The target was nitrogen regulatory protein P-II from Chloroflexota.

Target sequence: MKLLIFVTDDVHADATVNALVEQGLRVTQLATTGGFLRRGNTTLLVGLEDSQVERTVGIVRQAAPGALALTMDLERYERL

Starting minibinder sequence: SEEERFEKLLNFLKAVRSKARKLYKETGEEALGDIVDALSNQIKLVEEALKTGDYSGNQSVADLLGPAVEYYANQ

Modelled complex:
């Protein structure tokens, strides 16, 4: 089991969630109402198996170009 | 128990936020700051649940993260 964290802009978030759910992936949005910061971005958590990582990243890259992806070890990130 | 489950979830979320915060400070990447803020909000919700004993508002996050939380706790 791995966890990926994506930050997408709000414009792409719904489409991204729908695409992930359609592919049978487990996704949830974190509550984004922190009160102190402007909200233009959405944070998504995706729970997945190692074999699903490349497919998941590909879906998000296509649905939300420019999204940030943070891996489970949280030592590296990639701009998609 | 739900209390024990949520205590493990809280510890996991704090660990994730700590690593994201470190990366944010090292790189200045604004999206990492957004992750820190989202995790901080989720941590607050879990802390409130533990204080009140009302876990109903956090079940989807707890269910999604449960396997990762258990794996992390056993490392």
């Amino acid at each position: 089991m791995k966890l990926l964290i994506f930050v997408t802009d709000d414009v792409h978030a719904d489409a991204t969630v729908n695409a992930l759910v359609e592919q049978g992936l487990r996704v949830t949005q974190l509550a984004t109402t922190g009160g102190f910061l402007r909200r233009g971005n959405t944070t998504l958590l995706v729970g997945l198996e190692d074999s699903q990582v490349e497919r998941t990243v590909g879906i998000v890259r296509q649905a939300a170009p420019g999204a940030l992806a943070l891996t489970m070890d949280l030592e590296r990130y990639e701009r998609l | 128990s739900e209390e024990e489950r949520f205590e493990k979830l809280l510890n996991f979320l704090k660990a994730v936020r700590s690593k994201a915060r470190k990366l944010y400070k090292e790189t200045g990447e604004e999206a990492l700051g957004d992750i820190v803020d989202a995790l901080s909000n989720q941590i607050k919700l879990v802390e409130e649940a533990l204080k009140t004993g009302d876990y109903s508002g956090n079940q989807s996050v707890a269910d999604l993260l449960g396997p990762a939380v258990e794996y992390y706790a056993n490392q």

All structures and binding effects described here were computed rather than measured, and however plausible, they remain predictions.

The substitution L23K was predicted to weaken binding. Binder L23, in helix 1, had only grazed target L70, L74, E75 and R76, and the lysine made no lasting contact. A salt bridge between binder E30 and target R38 also disappeared. A positive charge may have been poorly suited to a site bordered by leucines and an arginine. The starting sequence remained the working design.

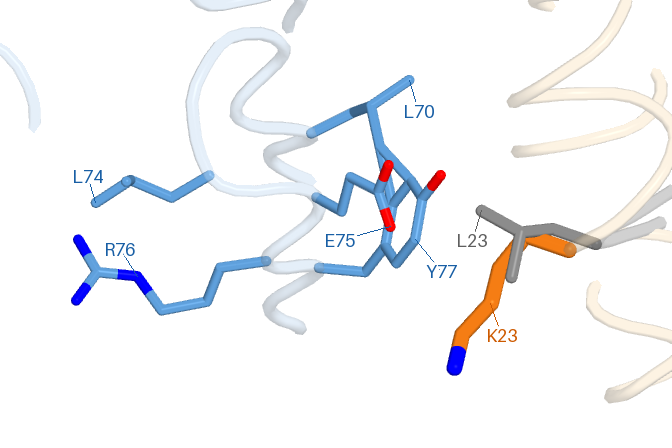
L23K beside target L70, L74, E75 and R76, with the old side chain in gray, the new one in orange and target residues in blue. Each close-up shows one of several predicted models, with close polar atoms joined by dashes; the description keeps to bonds found in a majority of the models.

With L32W, computed binding went down sharply. The helix 2 leucine had rested against target L68, L70 and Y77, whereas the tryptophan variant could not be placed reliably on the target. Both side chains are hydrophobic, which suggested that the large, rigid indole was the wrong shape for this patch.

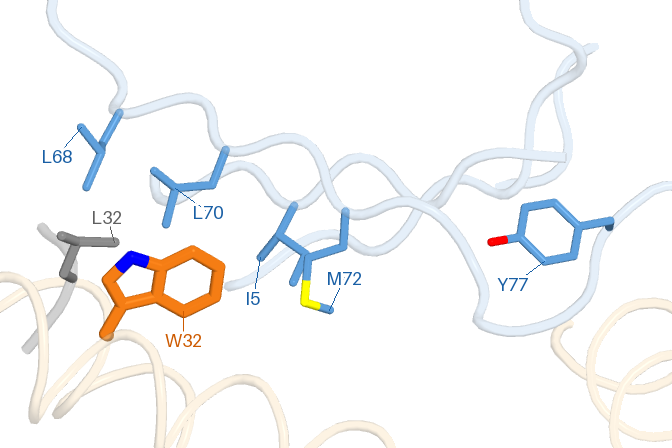
L32W with target I5, L68, L70, M72 and Y77.

N41M left predicted binding about the same and was not adopted. In helix 2, binder N41 had formed a hydrogen bond to the backbone of target A31, and methionine packed against that same residue instead. The nonpolar contact may have roughly offset the polar one it replaced. Binder E30 again lost its salt bridge to target R38, this time with no evident net cost.

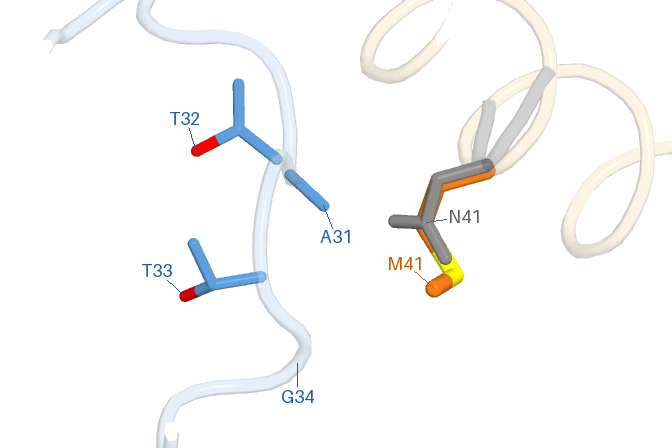
N41M beside target A31, T32, T33 and G34.

The variant D37E/L64Y/L65E came out far behind in the prediction. Binder D37, in helix 2, had made no stable contact, but in helix 3, L64 had lain against target R26, T28 and L45, and L65 against target L3 and L45. The variant had no dependable binding pose. Placing a carboxylate against two target leucines at binder position 65 was a plausible cause, although the substitutions were not separated.

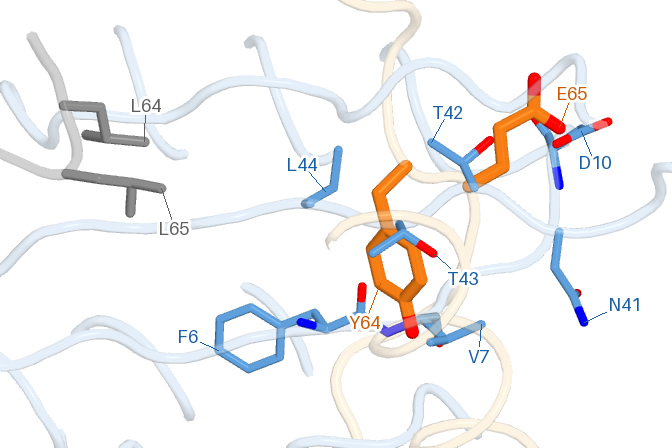
L64Y and L65E, with the variant overlaid on the earlier design's pose, shown with target F6, V7, D10 and N41 to L44.

E29F/L32V/A68W gave a poorer predicted binder. Binder E29, in the loop before helix 2, had contacted target L68 and Y77 and formed a salt bridge with R79, none of which phenylalanine maintained. The shorter valine at position 32 only brushed target L68, and binder I35 and L64 lost contact with target L70 and R26, respectively. In helix 3, tryptophan reached target M1, R26, G47 and L74, where alanine had merely skimmed M1 and M72. This added packing apparently did not make up for the losses.

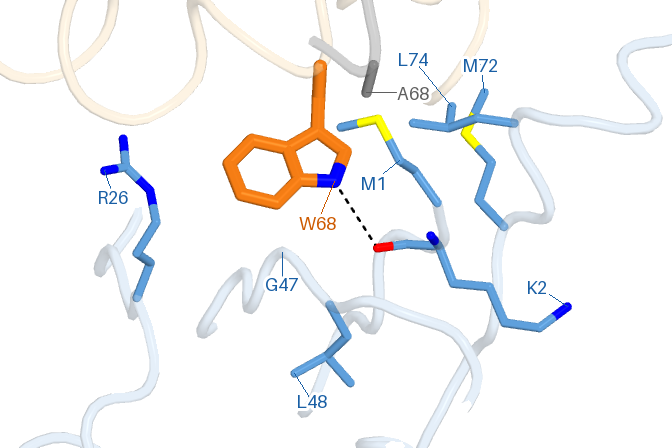
A68W among target M1, R26, G47, M72 and L74.

L32M also lowered computed binding. Methionine made only glancing contact with target L68 and L70 and none with Y77, all of which the leucine had packed against. Hydrophobicity alone therefore seemed insufficient here, and a flexible, unbranched side chain may have covered the patch less well.

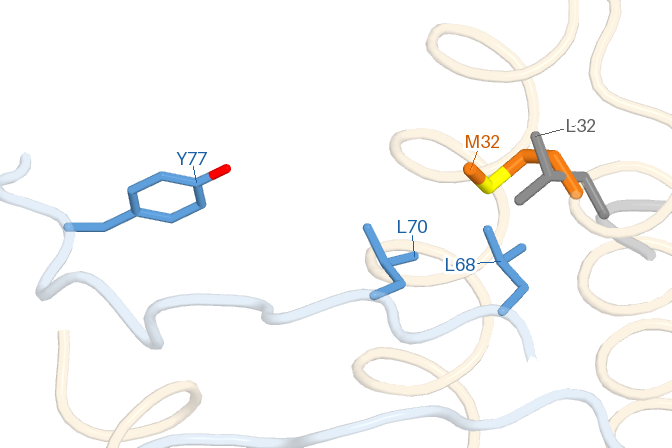
L32M with target L68, L70 and Y77.

L23E was predicted to strengthen binding greatly, and this variant became the working design. The glutamate packed against target L70, which the leucine had touched only lightly. Binder V16, N41 and V61 gained contacts with target L3, T33 and T28, respectively, while binder L64 left target R26 and L45 and binder E30 lost its salt bridge.

Changes across all three helices suggested that the binder had settled differently. The opposite outcomes of lysine and glutamate pointed to a preference for negative charge at position 23, possibly owing to nearby target R76, although no salt bridge to it was seen.

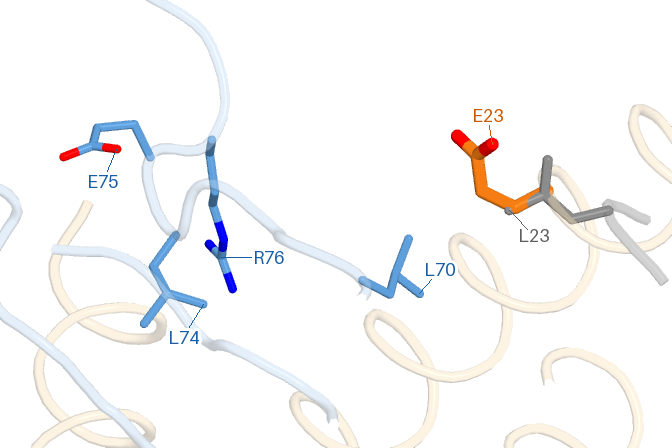
L23E beside target L70, L74, E75 and R76.

On this background, K19I came out behind in the prediction. Binder K19, in helix 1, now lay along target L70 and M72, and isoleucine kept only the M72 contact. Binder Q75 also lost its contact with target R76. Lysine's long hydrocarbon stem can serve as a packing surface, and it probably spanned a distance that the shorter, β-branched isoleucine could not.

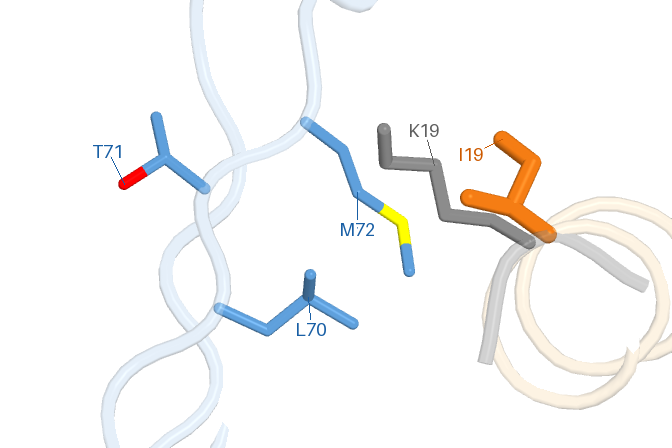
K19I with target L70, T71 and M72.

Computed binding fell steeply with F12V/A38L/N41Q. Binder F12, in helix 1, had packed against target L3 and L74, while in helix 2, A38 had sat against target L30 and T43, and N41 against target T33. No reliable pose emerged for the variant. Valine may have left a gap where the aromatic ring had been, and leucine may have crowded a space suited to alanine, but neither effect was isolated.

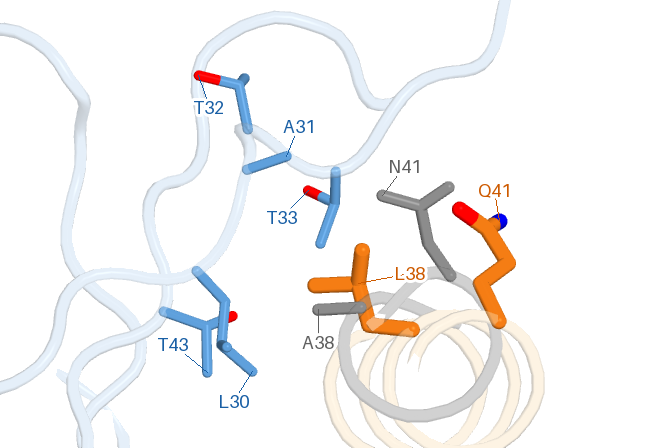
A38L and N41Q with target L30 to T33 and T43.

L39F/N41F/Q42F was a much poorer predicted binder. In the working design, binder L39 and Q42 both met target L30, and binder N41 met target T33. The variant's placement was too uncertain for new contacts to be assigned. Three aromatic rings within one turn of helix 2 were perhaps more bulk than this stretch of the target could accept.

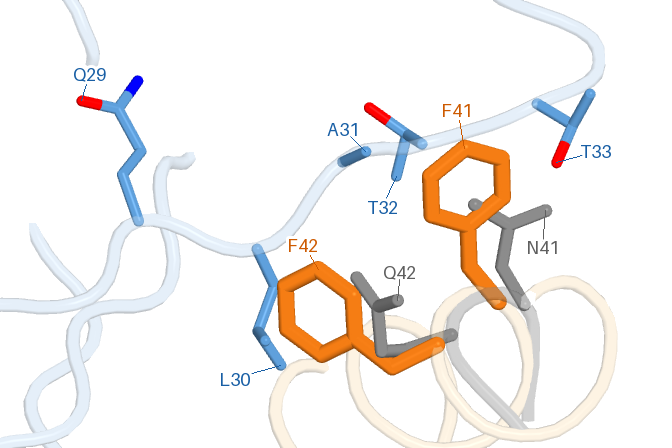
N41F and Q42F, with the variant overlaid on the earlier design's pose, beside target Q29 to T33.

N41L/P67W/Q75K was predicted to weaken binding substantially. Leucine preserved the contact with target T33, but in helix 3, tryptophan packed against target G47 in place of the proline's contact with R26. At the binder's C terminus, lysine lost the contact that glutamine had made with target R76, possibly through charge repulsion. Binder Y72 gained a contact with target Y77. These mixed changes did not identify which substitution was most costly.

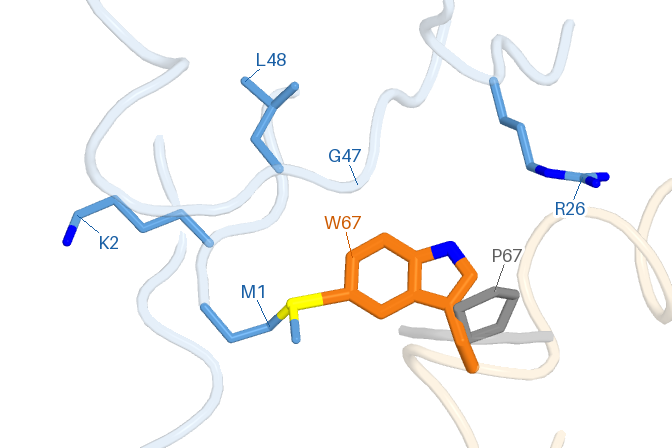
P67W with target M1, K2, R26, G47 and L48.

The prediction put V16L/A73R/Q75W far behind the working design. In helix 1, leucine retained the valine's contacts with target L3 and M72 but not with I5. Arginine at the end of helix 3 lost the alanine's faint contact with target R76, and the terminal tryptophan lay against target Y77 instead of R76.

Elsewhere, binder L32 separated from target L70, and binder V61 and L65 from target T28. The backbone of binder D63 gained a hydrogen bond to target R26, and binder L64 returned to target R26 and L45. Together, the substitutions appeared to have shifted the binder into a less favorable position.

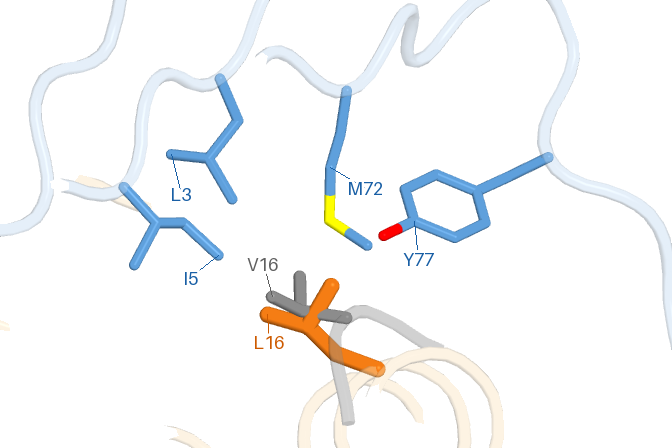
V16L among target L3, I5, M72 and Y77.

Q42H/Y71Q/A73T caused a large drop in computed binding. Binder Y71, in helix 3, had packed against target M1, L74 and E75 and formed a hydrogen bond to E75. Binder Q42 had contacted target L30, and binder A73 had just reached target R76. The variant yielded no trustworthy pose. Removal of the well-engaged tyrosine ring was a reasonable explanation, though the other substitutions could have contributed.

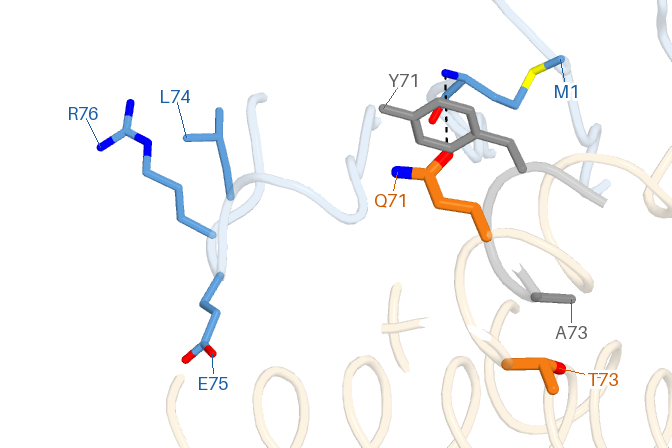
Y71Q and A73T with target M1, L74, E75 and R76.

Y72Q alone produced a far poorer predicted binder. The helix 3 tyrosine had lain against target R76, whereas glutamine only grazed target L74. Binder F12 lost target L3, and binder E29 and L32 lost target L68, although binder L64 gained target R26 and V27. An aromatic ring offers arginine a broad, flat surface, and this pairing may have helped hold the rest of the interface in register.

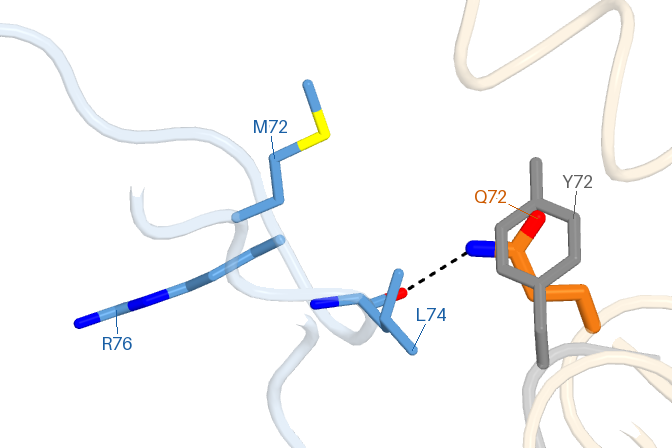
Y72Q beside target M72, L74 and R76.

With L64E, computed binding went up, and the substitution joined L23E in the working design. Glutamate packed against target T28 as leucine had, and binder N41 lost its contact with target T33, so the contacts did not explain the gain. A negative charge may have suited the neighborhood of target R26, but the model showed no salt bridge there.

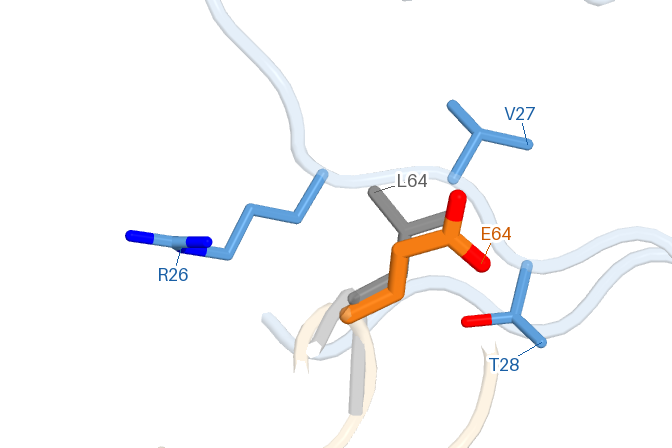
L64E with target R26, V27 and T28.

E30P/A31L/L32Y came out ahead in the prediction and was kept. Binder E30 had regained its salt bridge to target R38 in the working design, and proline gave this up without adding a contact. Binder A31 had touched target V7 and L68, while leucine contacted only L68. Tyrosine at position 32 maintained the packing against target L68 and L70, and binder D34 gained a hydrogen bond to target T33 and a contact with target N41.

Proline is often well tolerated at the start of a helix, and the three changes may have seated this end of helix 2 more favorably. No single substitution could be credited.

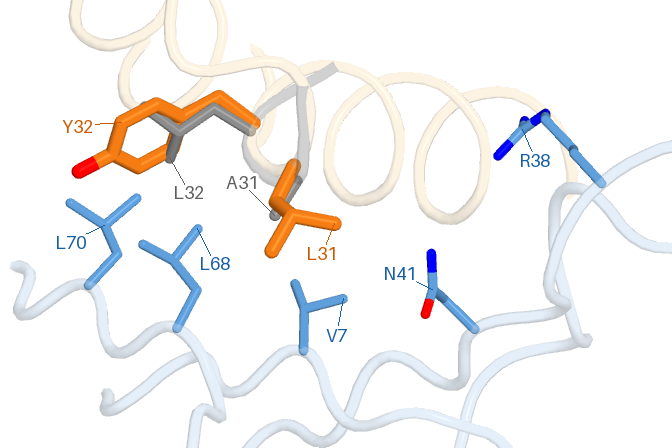
A31L and L32Y with target V7, R38, N41, L68 and L70.

The best design overall carried L23E/E30P/A31L/L32Y/L64E. It was a far better predicted binder than the starting sequence, and its interface was modelled with confidence.

Final minibinder sequence: SEEERFEKLLNFLKAVRSKARKEYKETGEPLYGDIVDALSNQIKLVEEALKTGDYSGNQSVADELGPAVEYYANQ

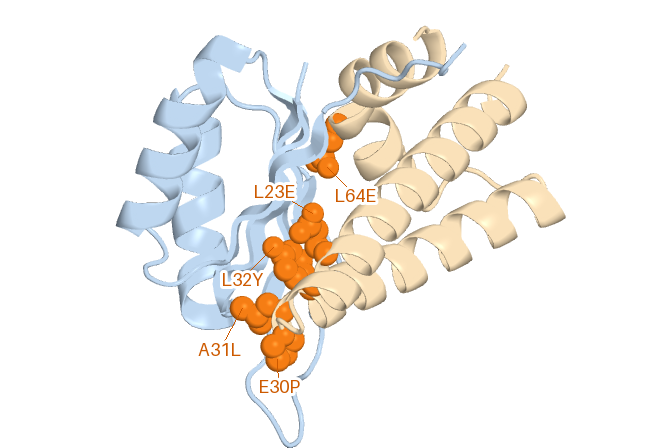
The whole final complex, with the target in pale blue, the binder in pale orange and side chains that differ from the start as orange spheres.

Taken together, the predictions favored a binder that covered the target's hydrophobic strands with closely fitting side chains. In helix 1, these were aromatic F12 against target L3 and L74, compact V16 against target L3, I5 and M72, and long K19 across target L70 and M72. In helix 2, L31, Y32 and I35 covered the patch formed by target I5, V7, L68 and L70, while small A38 joined L39 and Q42 around target L30. In helix 3, L65 met target T28 and L45, and the aromatic rings of Y71 and Y72 engaged the target segment from L74 to R76.

Acidic side chains were favored at binder position 23, where glutamate gave the largest predicted gain, and at position 64. Binder D34 supplied polar contacts to target T33, R38 and N41, although it was never varied, whereas the salt bridge from binder E30 appeared dispensable.

Among single substitutions, the predictions argued against lysine at binder position 23, isoleucine at 19, tryptophan or methionine at 32, and glutamine at 72. Added bulk facing target L30, a charge at binder position 65 and loss of the rings at 12 or 71 also appeared best avoided, with less certainty because these were tested only in combination.